Engineer: The target is large ribosomal subunit protein uL10 from Synechococcus sp.

Target sequence: MGRTLESKQQIVEELKQLLGEAEMALVLDYQGLSIKEMSDLRTRLQAANGVCKVTKNTLMRRAIDGDSAWSNLDSLLTGTNAFVLVKGDVGGAVKAVQAFQKDTKKSETKGGLFEGKLLSQDEIKAIGDLPSKEALMAQIAGAINAVATKVAVGINEVPSGLARALKQHAESGEG

Starting minibinder: DEFLKDIFYAMYDTLEDNYSGKVISKEKIDKLYEKFKKIMEKNPDISFAELKEELEKLIEELQ

Predicted starting complex, target first:
Amino acid sequence: MGRTLESKQQIVEELKQLLGEAEMALVLDYQGLSIKEMSDLRTRLQAANGVCKVTKNTLMRRAIDGDSAWSNLDSLLTGTNAFVLVKGDVGGAVKAVQAFQKDTKKSETKGGLFEGKLLSQDEIKAIGDLPSKEALMAQIAGAINAVATKVAVGINEVPSGLARALKQHAESGEG
Amino acid sequence: DEFLKDIFYAMYDTLEDNYSGKVISKEKIDKLYEKFKKIMEKNPDISFAELKEELEKLIEELQ
Repeated sequence: MGRTLESKQQIVEELKQLLGEAEMALVLDYQGLSIKEMSDLRTRLQAANGVCKVTKNTLMRRAIDGDSAWSNLDSLLTGTNAFVLVKGDVGGAVKAVQAFQKDTKKSETKGGLFEGKLLSQDEIKAIGDLPSKEALMAQIAGAINAVATKVAVGINEVPSGLARALKQHAESGEG
Repeated sequence: DEFLKDIFYAMYDTLEDNYSGKVISKEKIDKLYEKFKKIMEKNPDISFAELKEELEKLIEELQ
């Protein structure tokens, strides 16, 4: 009966709404967990304004289809997944997941997405160590700036005579 | 309860993909959900991997 198509469309719309509010997603393997442990995780996430959703990958895939902010999540949509969707306190949510995983030792984070970018395990860990969302954004900007710095350093090395000329000019101006 | 239904249907839909040739009525699916809940009541520490295996056995029995 009618639970299939119409109810699946409602699930997809709910997922789209949650994704529209979320700033980060984490994808977890929950197969080794019990319902009691999963309820514990959900309780821990409430403090960080995170929600945990379990859905079939095909419904999540429909929810992210055509959404440039979330489309890269598609690469994580294999196997059995729980989705931690976070709207605000990304550091707190990561800390909650990490503490939960340390306590249970039965679940691993498969990956995450923040600001349209897939997160490595090291980046997820770093989010849990940061005091604010702004610190994470500075880290991403720092990676971009590191590339720009390499170009600037290369330019400066080639014209070392220019650097000496600028220093000499500044000294004569002071007199 | 709503969260538990989401888990059940995620598992059921995954198993249905691997299970060809038979149509299971909504009434039988609802009974599967009740059995799913009873398994967890009897074994509150059952993992979702083990629970999926039990659900697979129940679906095979309907065939």

Analyst: Every structure and every effect on binding here is computed, not measured.

Engineer: What does D13E+F48W do to the binder?

Analyst: It is predicted to bind far worse, with no reliable placement on the target. In the starting design, D13 on helix 1 rests against the target's K56. F48 on helix 3 nestles among the target's Y30, Q31, L33, S34, I35 and M38, forming backbone hydrogen bonds with Q31 and L33. Tryptophan may be too bulky there, though the two changes cannot be separated.

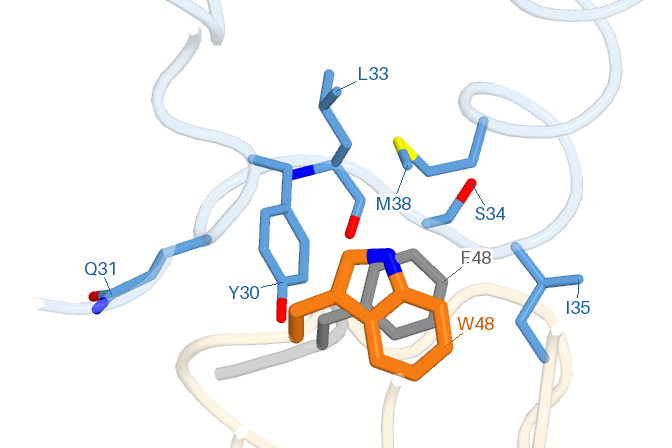
F48W beside target Y30, Q31, L33, I35 and M38, with the old side chain gray, the new one orange and target residues blue. Here and below, any dashes link polar atoms that lie close in one sampled model; the description keeps to bonds found in a majority of the models.

Engineer: And D6Y+I46G, in helix 1 and a loop?

Analyst: Predicted affinity is far lower, and the binding mode becomes uncertain. Binder D6 only grazes target K53 and V54, as I46 does target L33 and S34, so lost contacts explain little. Glycine might loosen the loop leading to the binder's F48.

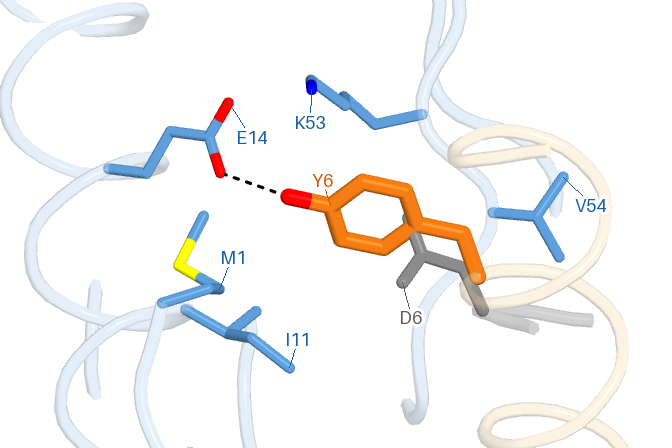
D6Y with target K53 and V54.

Engineer: How does D17N+F48Q fare?

Analyst: It ranks far lower, without a dependable complex. Asparagine removes the charge behind binder D17's salt bridge to target K56, while glutamine puts a polar amide where a ring meets target I35 and M38. Either loss could matter.

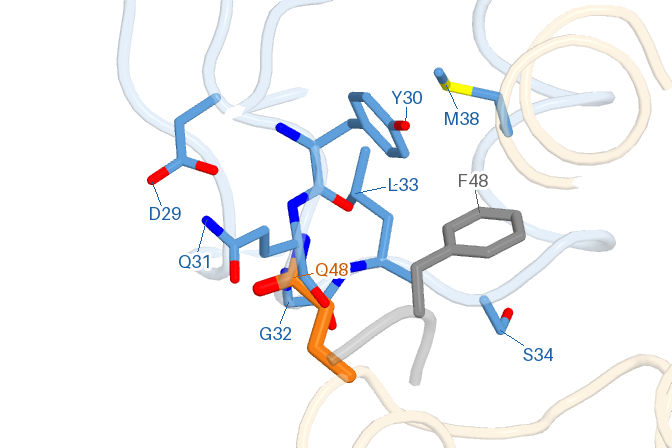
F48Q, overlaid on the earlier pose, with target Y30, Q31, L33 and M38.

Engineer: What about D13E+A49R?

Analyst: This candidate is predicted to bind better and becomes the incumbent. Where D13 only leans on target K56, E13 adds a backbone hydrogen bond there, plus a salt bridge to target R3 and a hydrogen bond to its backbone. The extra methylene seems to provide the reach. R49 keeps alanine's packing and backbone hydrogen bond with target Q31, so the contacts point to E13 without isolating it.

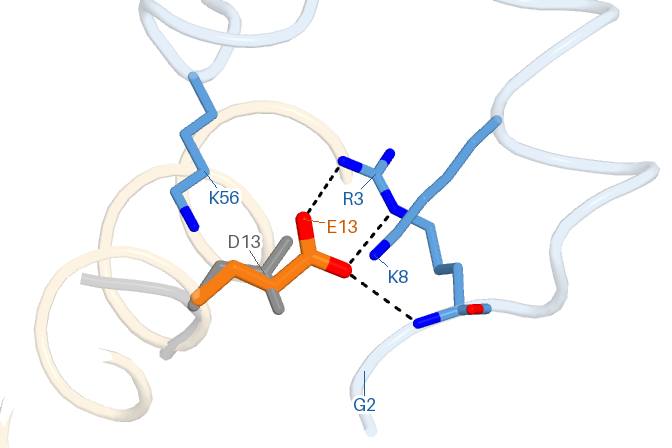
D13E with target G2, R3, K8 and K56.

Engineer: From there, what happens with E13N+F48H+R49A?

Analyst: Predicted affinity drops sharply, and no trustworthy pose emerges. Asparagine cannot form E13's salt bridge with target R3, and histidine is smaller and more polar than the phenylalanine lying against target I35 and M38. Alanine at binder position 49 already worked in the starting pose, making it the least likely cause.

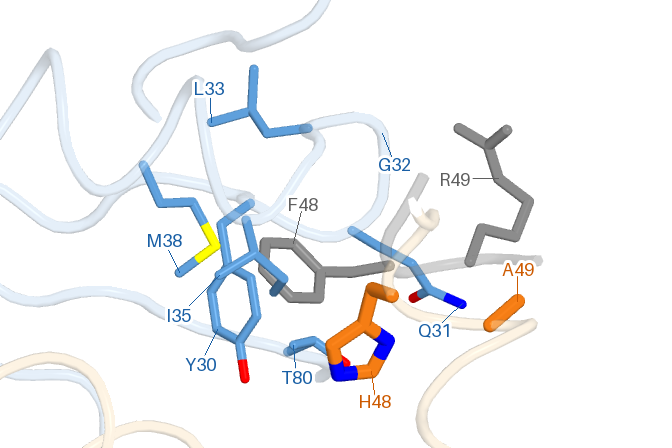
F48H+R49A with target Y30, Q31, L33, I35 and M38.

Engineer: How does Y12A+F48K+R49E compare?

Analyst: It ranks far below the incumbent and finds no convincing placement. Binder Y12 only brushes target G2, and R49 lies against target Q31. I suspect F48K most, since it brings a charge into a largely nonpolar site.

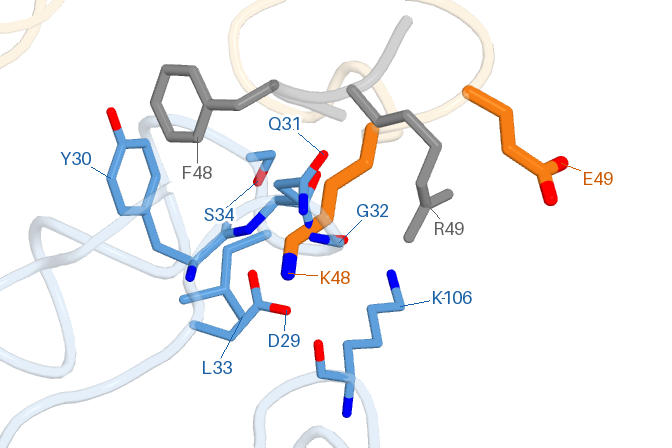
F48K+R49E, overlaid on the earlier pose, with target Y30, Q31, L33 and S34.

Engineer: What comes of F3S+F48I?

Analyst: The pair is predicted to bind worse. On helix 1, F3 covers target I35, M38, R42, C52 and V54, whereas serine only hydrogen-bonds to target S39 and R42. I48 preserves the backbone bonds and most packing but misses target M38. Binder E13 also loses its bond to the target's R3 backbone. New salt bridges, from binder D6 to target R42 and binder E16 to target K8, apparently cannot make up for two rings.

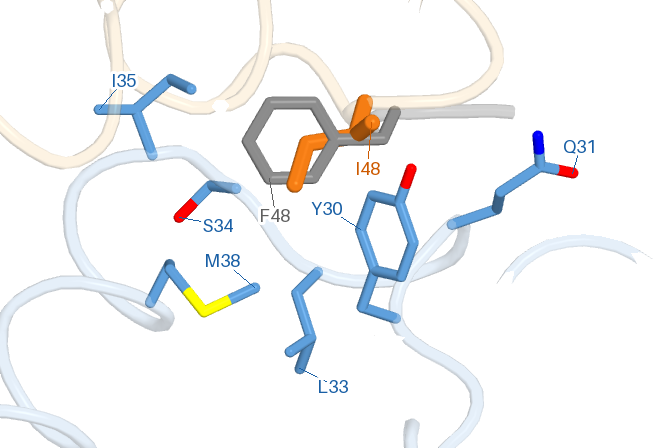
F48I with target Y30, Q31, L33, I35 and M38.

Engineer: And I7V+Y9S, both on helix 1?

Analyst: Predicted affinity is lower. V7 still meets target V54, but S9 hardly reaches target R3, which the tyrosine lies against. Binder F3 loses target C52, and E13 loses its bond to the target's R3 backbone. An aromatic face may help hold that arginine in place.

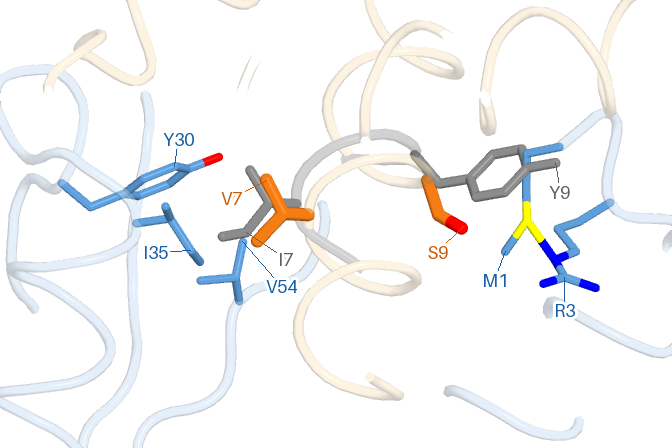
I7V+Y9S with target M1, R3 and V54.

Engineer: What does D1S+Y9W+A10V give?

Analyst: It ranks higher, and all three changes carry forward. W9 covers target G2 as well as R3. V10 extends alanine's contact with target T55 to V54 and K56. Binder position 1 makes no lasting contact either way. Fuller packing plausibly outweighs losing binder F3's contact with target C52 and E13's backbone bond with target K56.

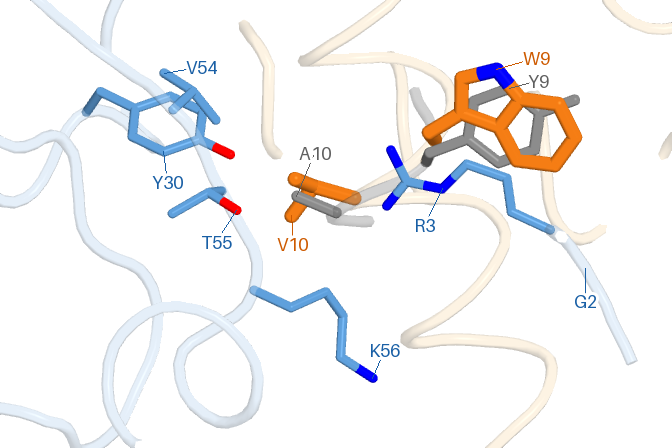
A10V+Y9W with target G2, R3, V54, T55 and K56.

Engineer: Where does T14E+E16K land?

Analyst: About level with the incumbent, which stays. T14 only skims target K56, while E14 hydrogen-bonds to target T80. K16 gives up glutamate's bonds to the target's M1 and G2 backbone. Binder E13 loses both polar links to target R3, but binder D6 picks up a salt bridge to it, so gains and losses may cancel.

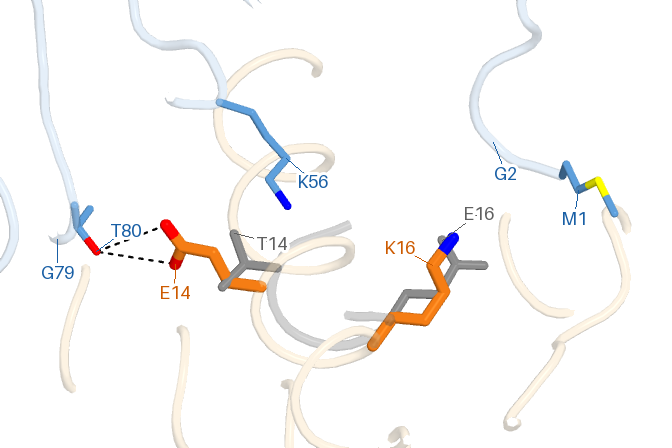
T14E+E16K with target M1, G2, K56 and T80.

Engineer: What about E13D+R49S?

Analyst: That is predicted to bind worse. Aspartate still touches target K56 but loses the salt bridge and hydrogen bond to target R3. S49 keeps arginine's contacts with target Q31. This suggests that binder position 13 needs length as well as charge.

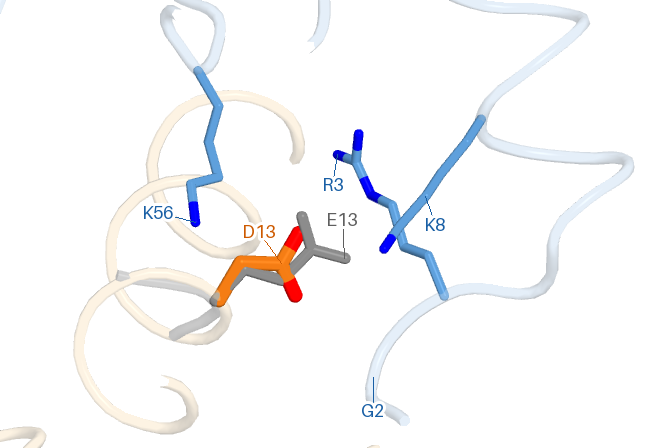
E13D with target G2, R3, K8 and K56.

Engineer: How about D45Y+S47Y+R49L, around the loop before helix 3?

Analyst: Predicted affinity is much lower, and the binder shifts. Y45 packs against target K36, which aspartate only grazes. Y47 trades serine's contact with target G32 for packing and a hydrogen bond with target K106. L49 still touches target Q31, but both it and binder F48 lose their backbone bonds there, and binder I7 leaves target V54. The added bulk may push the loop out of position.

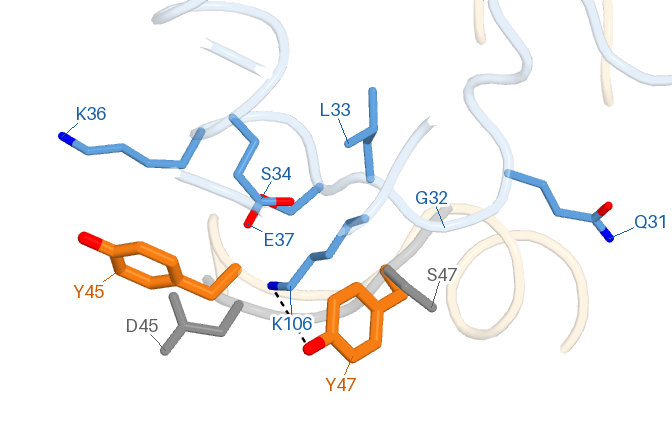
S47Y+D45Y with target G32, S34, K36 and K106.

Engineer: What is the result for L4R+D6E+D17F?

Analyst: It ranks far lower, with no credible pose. In the incumbent, L4 lightly touches target I35, while D6 and D17 form salt bridges to target K53 and K56. Phenylalanine cannot keep the latter bridge, and arginine adds positive charge facing a basic surface. Neither can be singled out, nor can D6E be cleared.

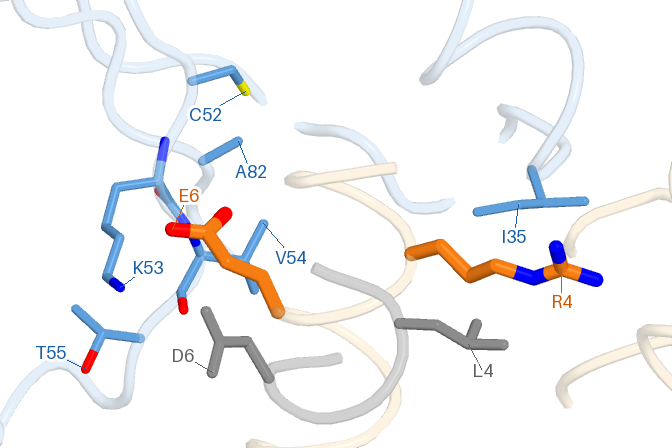
D6E+L4R, overlaid on the earlier pose, with target I35, K53 and V54.

Engineer: And E16I+D45Q?

Analyst: Predicted affinity is essentially unchanged, so neither is kept. I16 loses glutamate's hydrogen bonds to the target's M1 and G2 backbone, and Q45 merely brushes target S34, as aspartate does. Those bonds to the chain's tip seem to contribute little.

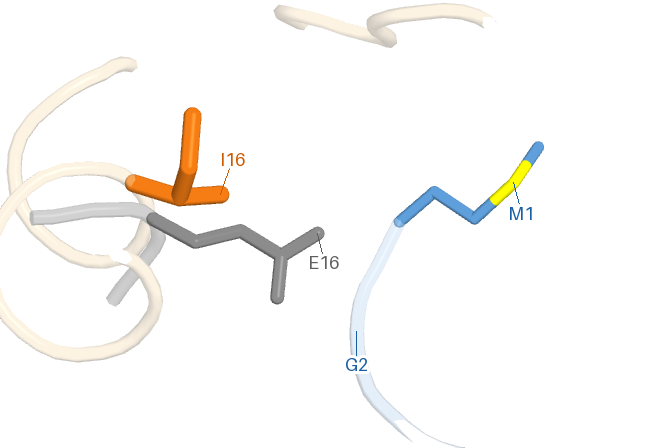
E16I with target M1 and G2.

Engineer: What follows from D17E+K28Q?

Analyst: The candidate is predicted to bind better and takes over as the incumbent. E17 retains the salt bridge to target K56, and binder T14 gains a hydrogen bond to the same lysine. Position 28, on binder helix 2, has no stable target contact before or after. Glutamate may position the lysine better, though removing a positive charge could also suit this basic surface.

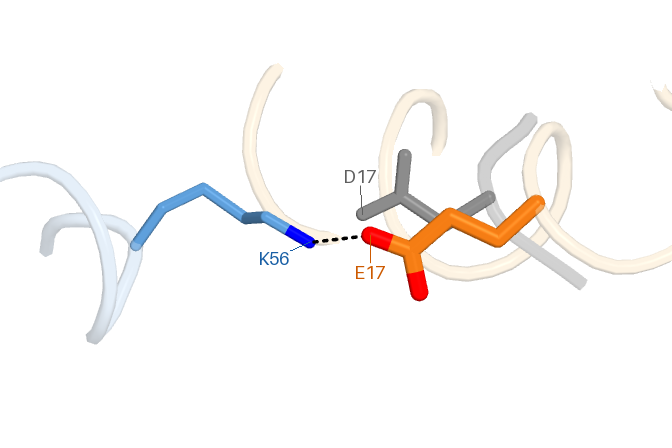
D17E with target K56.

Engineer: How does F3Y+I7N do?

Analyst: It ranks much lower, in a shifted pose. Of phenylalanine's partners, target I35, M38, R42 and V54, tyrosine keeps only I35. N7 also moves from target V54 to I35. Binder V10 loses target T55 and K56, and T14 loses its hydrogen bond. Binder E16 now bridges to target K56 and binder F36 meets target I35, but polar groups appear poorly suited to this hydrophobic patch.

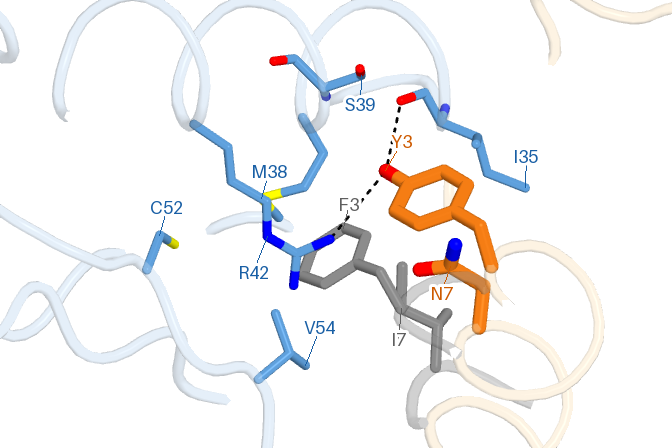
F3Y+I7N with target I35, M38, R42 and V54.

Engineer: What about L4I+K5E?

Analyst: It ranks about the same and is not adopted. I4 sits more firmly against target I35 than leucine does, and binder position 5 stays clear of the target. Binder T14 loses its bond to target K56, perhaps offsetting any gain.

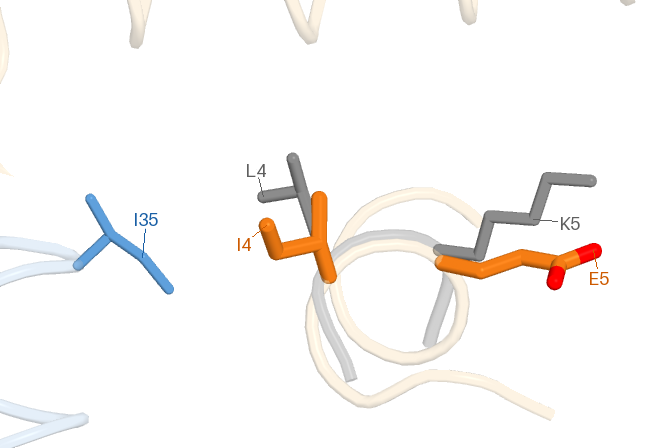
L4I+K5E with target I35.

Engineer: And L4M+E16M?

Analyst: Predicted affinity holds steady, and the incumbent remains. L4 only skims target I35, and E16 by now only skims target M1 and G2. Neither methionine makes a lasting contact, consistent with both positions being peripheral.

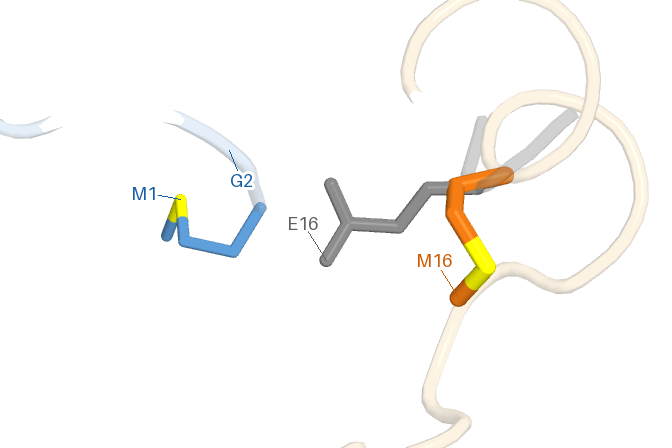
E16M with target M1 and G2.

Engineer: What does L4F+E13M do?

Analyst: It is predicted to bind far worse. F4 makes no stable contact in place of leucine's light touch on target I35. M13 packs against target K8, K56 and L59 but forfeits the salt bridge and hydrogen bond to target R3. Binder W9 also loses target G2, and T14 its bond to target K56. Since binder position 4 tolerates other hydrophobic residues, losing the glutamate is the likelier cause.

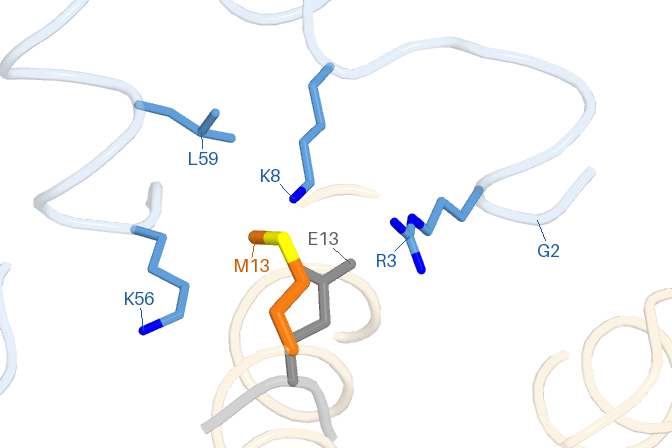
E13M with target R3, K8, K56 and L59.

Engineer: Which design comes out best overall?

Analyst: The incumbent carrying D1S+Y9W+A10V+D13E+D17E+K28Q+A49R. It ranks far above the start, with a confidently predicted interface.

Final sequence: SEFLKDIFWVMYETLEENYSGKVISKEQIDKLYEKFKKIMEKNPDISFRELKEELEKLIEELQ

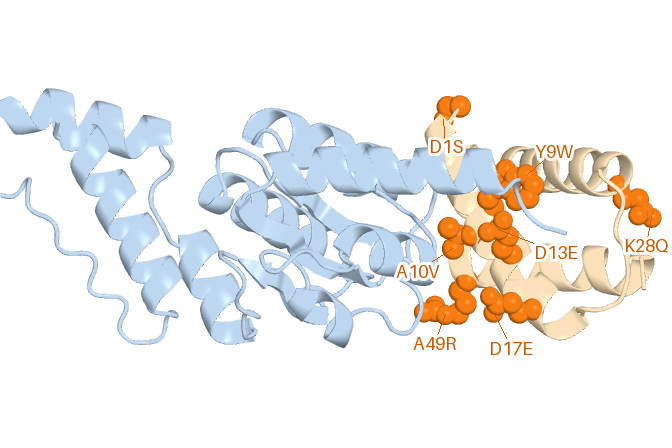
The final complex, with the target pale blue, the binder pale orange and side chains that differ from the start as orange spheres.

Engineer: So what does this target want from a binder?

Analyst: The predictions favor phenylalanines at binder positions 3 and 48, flanking the target's I35 and M38, with binder I7 on target V54 and binder M40 on target I35. Binder positions 48 and 49 should keep their backbone bonds to the target's Q31, and 48 its bond to L33. A small residue at binder position 47 fits against target G32, while binder D45 bridges to target K36.

Along helix 1, they favor a large aromatic at 9 over target G2 and R3, and valine at 10 against target V54, T55 and K56. Glutamates at binder positions 13 and 17 pair with target R3 and K56 respectively, and binder T14 adds a hydrogen bond to that lysine. Binder position 16 is permissive, and 4 accepts isoleucine or methionine.

The predictions argue against replacing either phenylalanine, putting a polar residue at binder position 7, shrinking 9, shortening or neutralizing 13, removing the charge at 17, or crowding the loop before helix 3. Because every candidate combines changes, each preference for a single position remains an inference.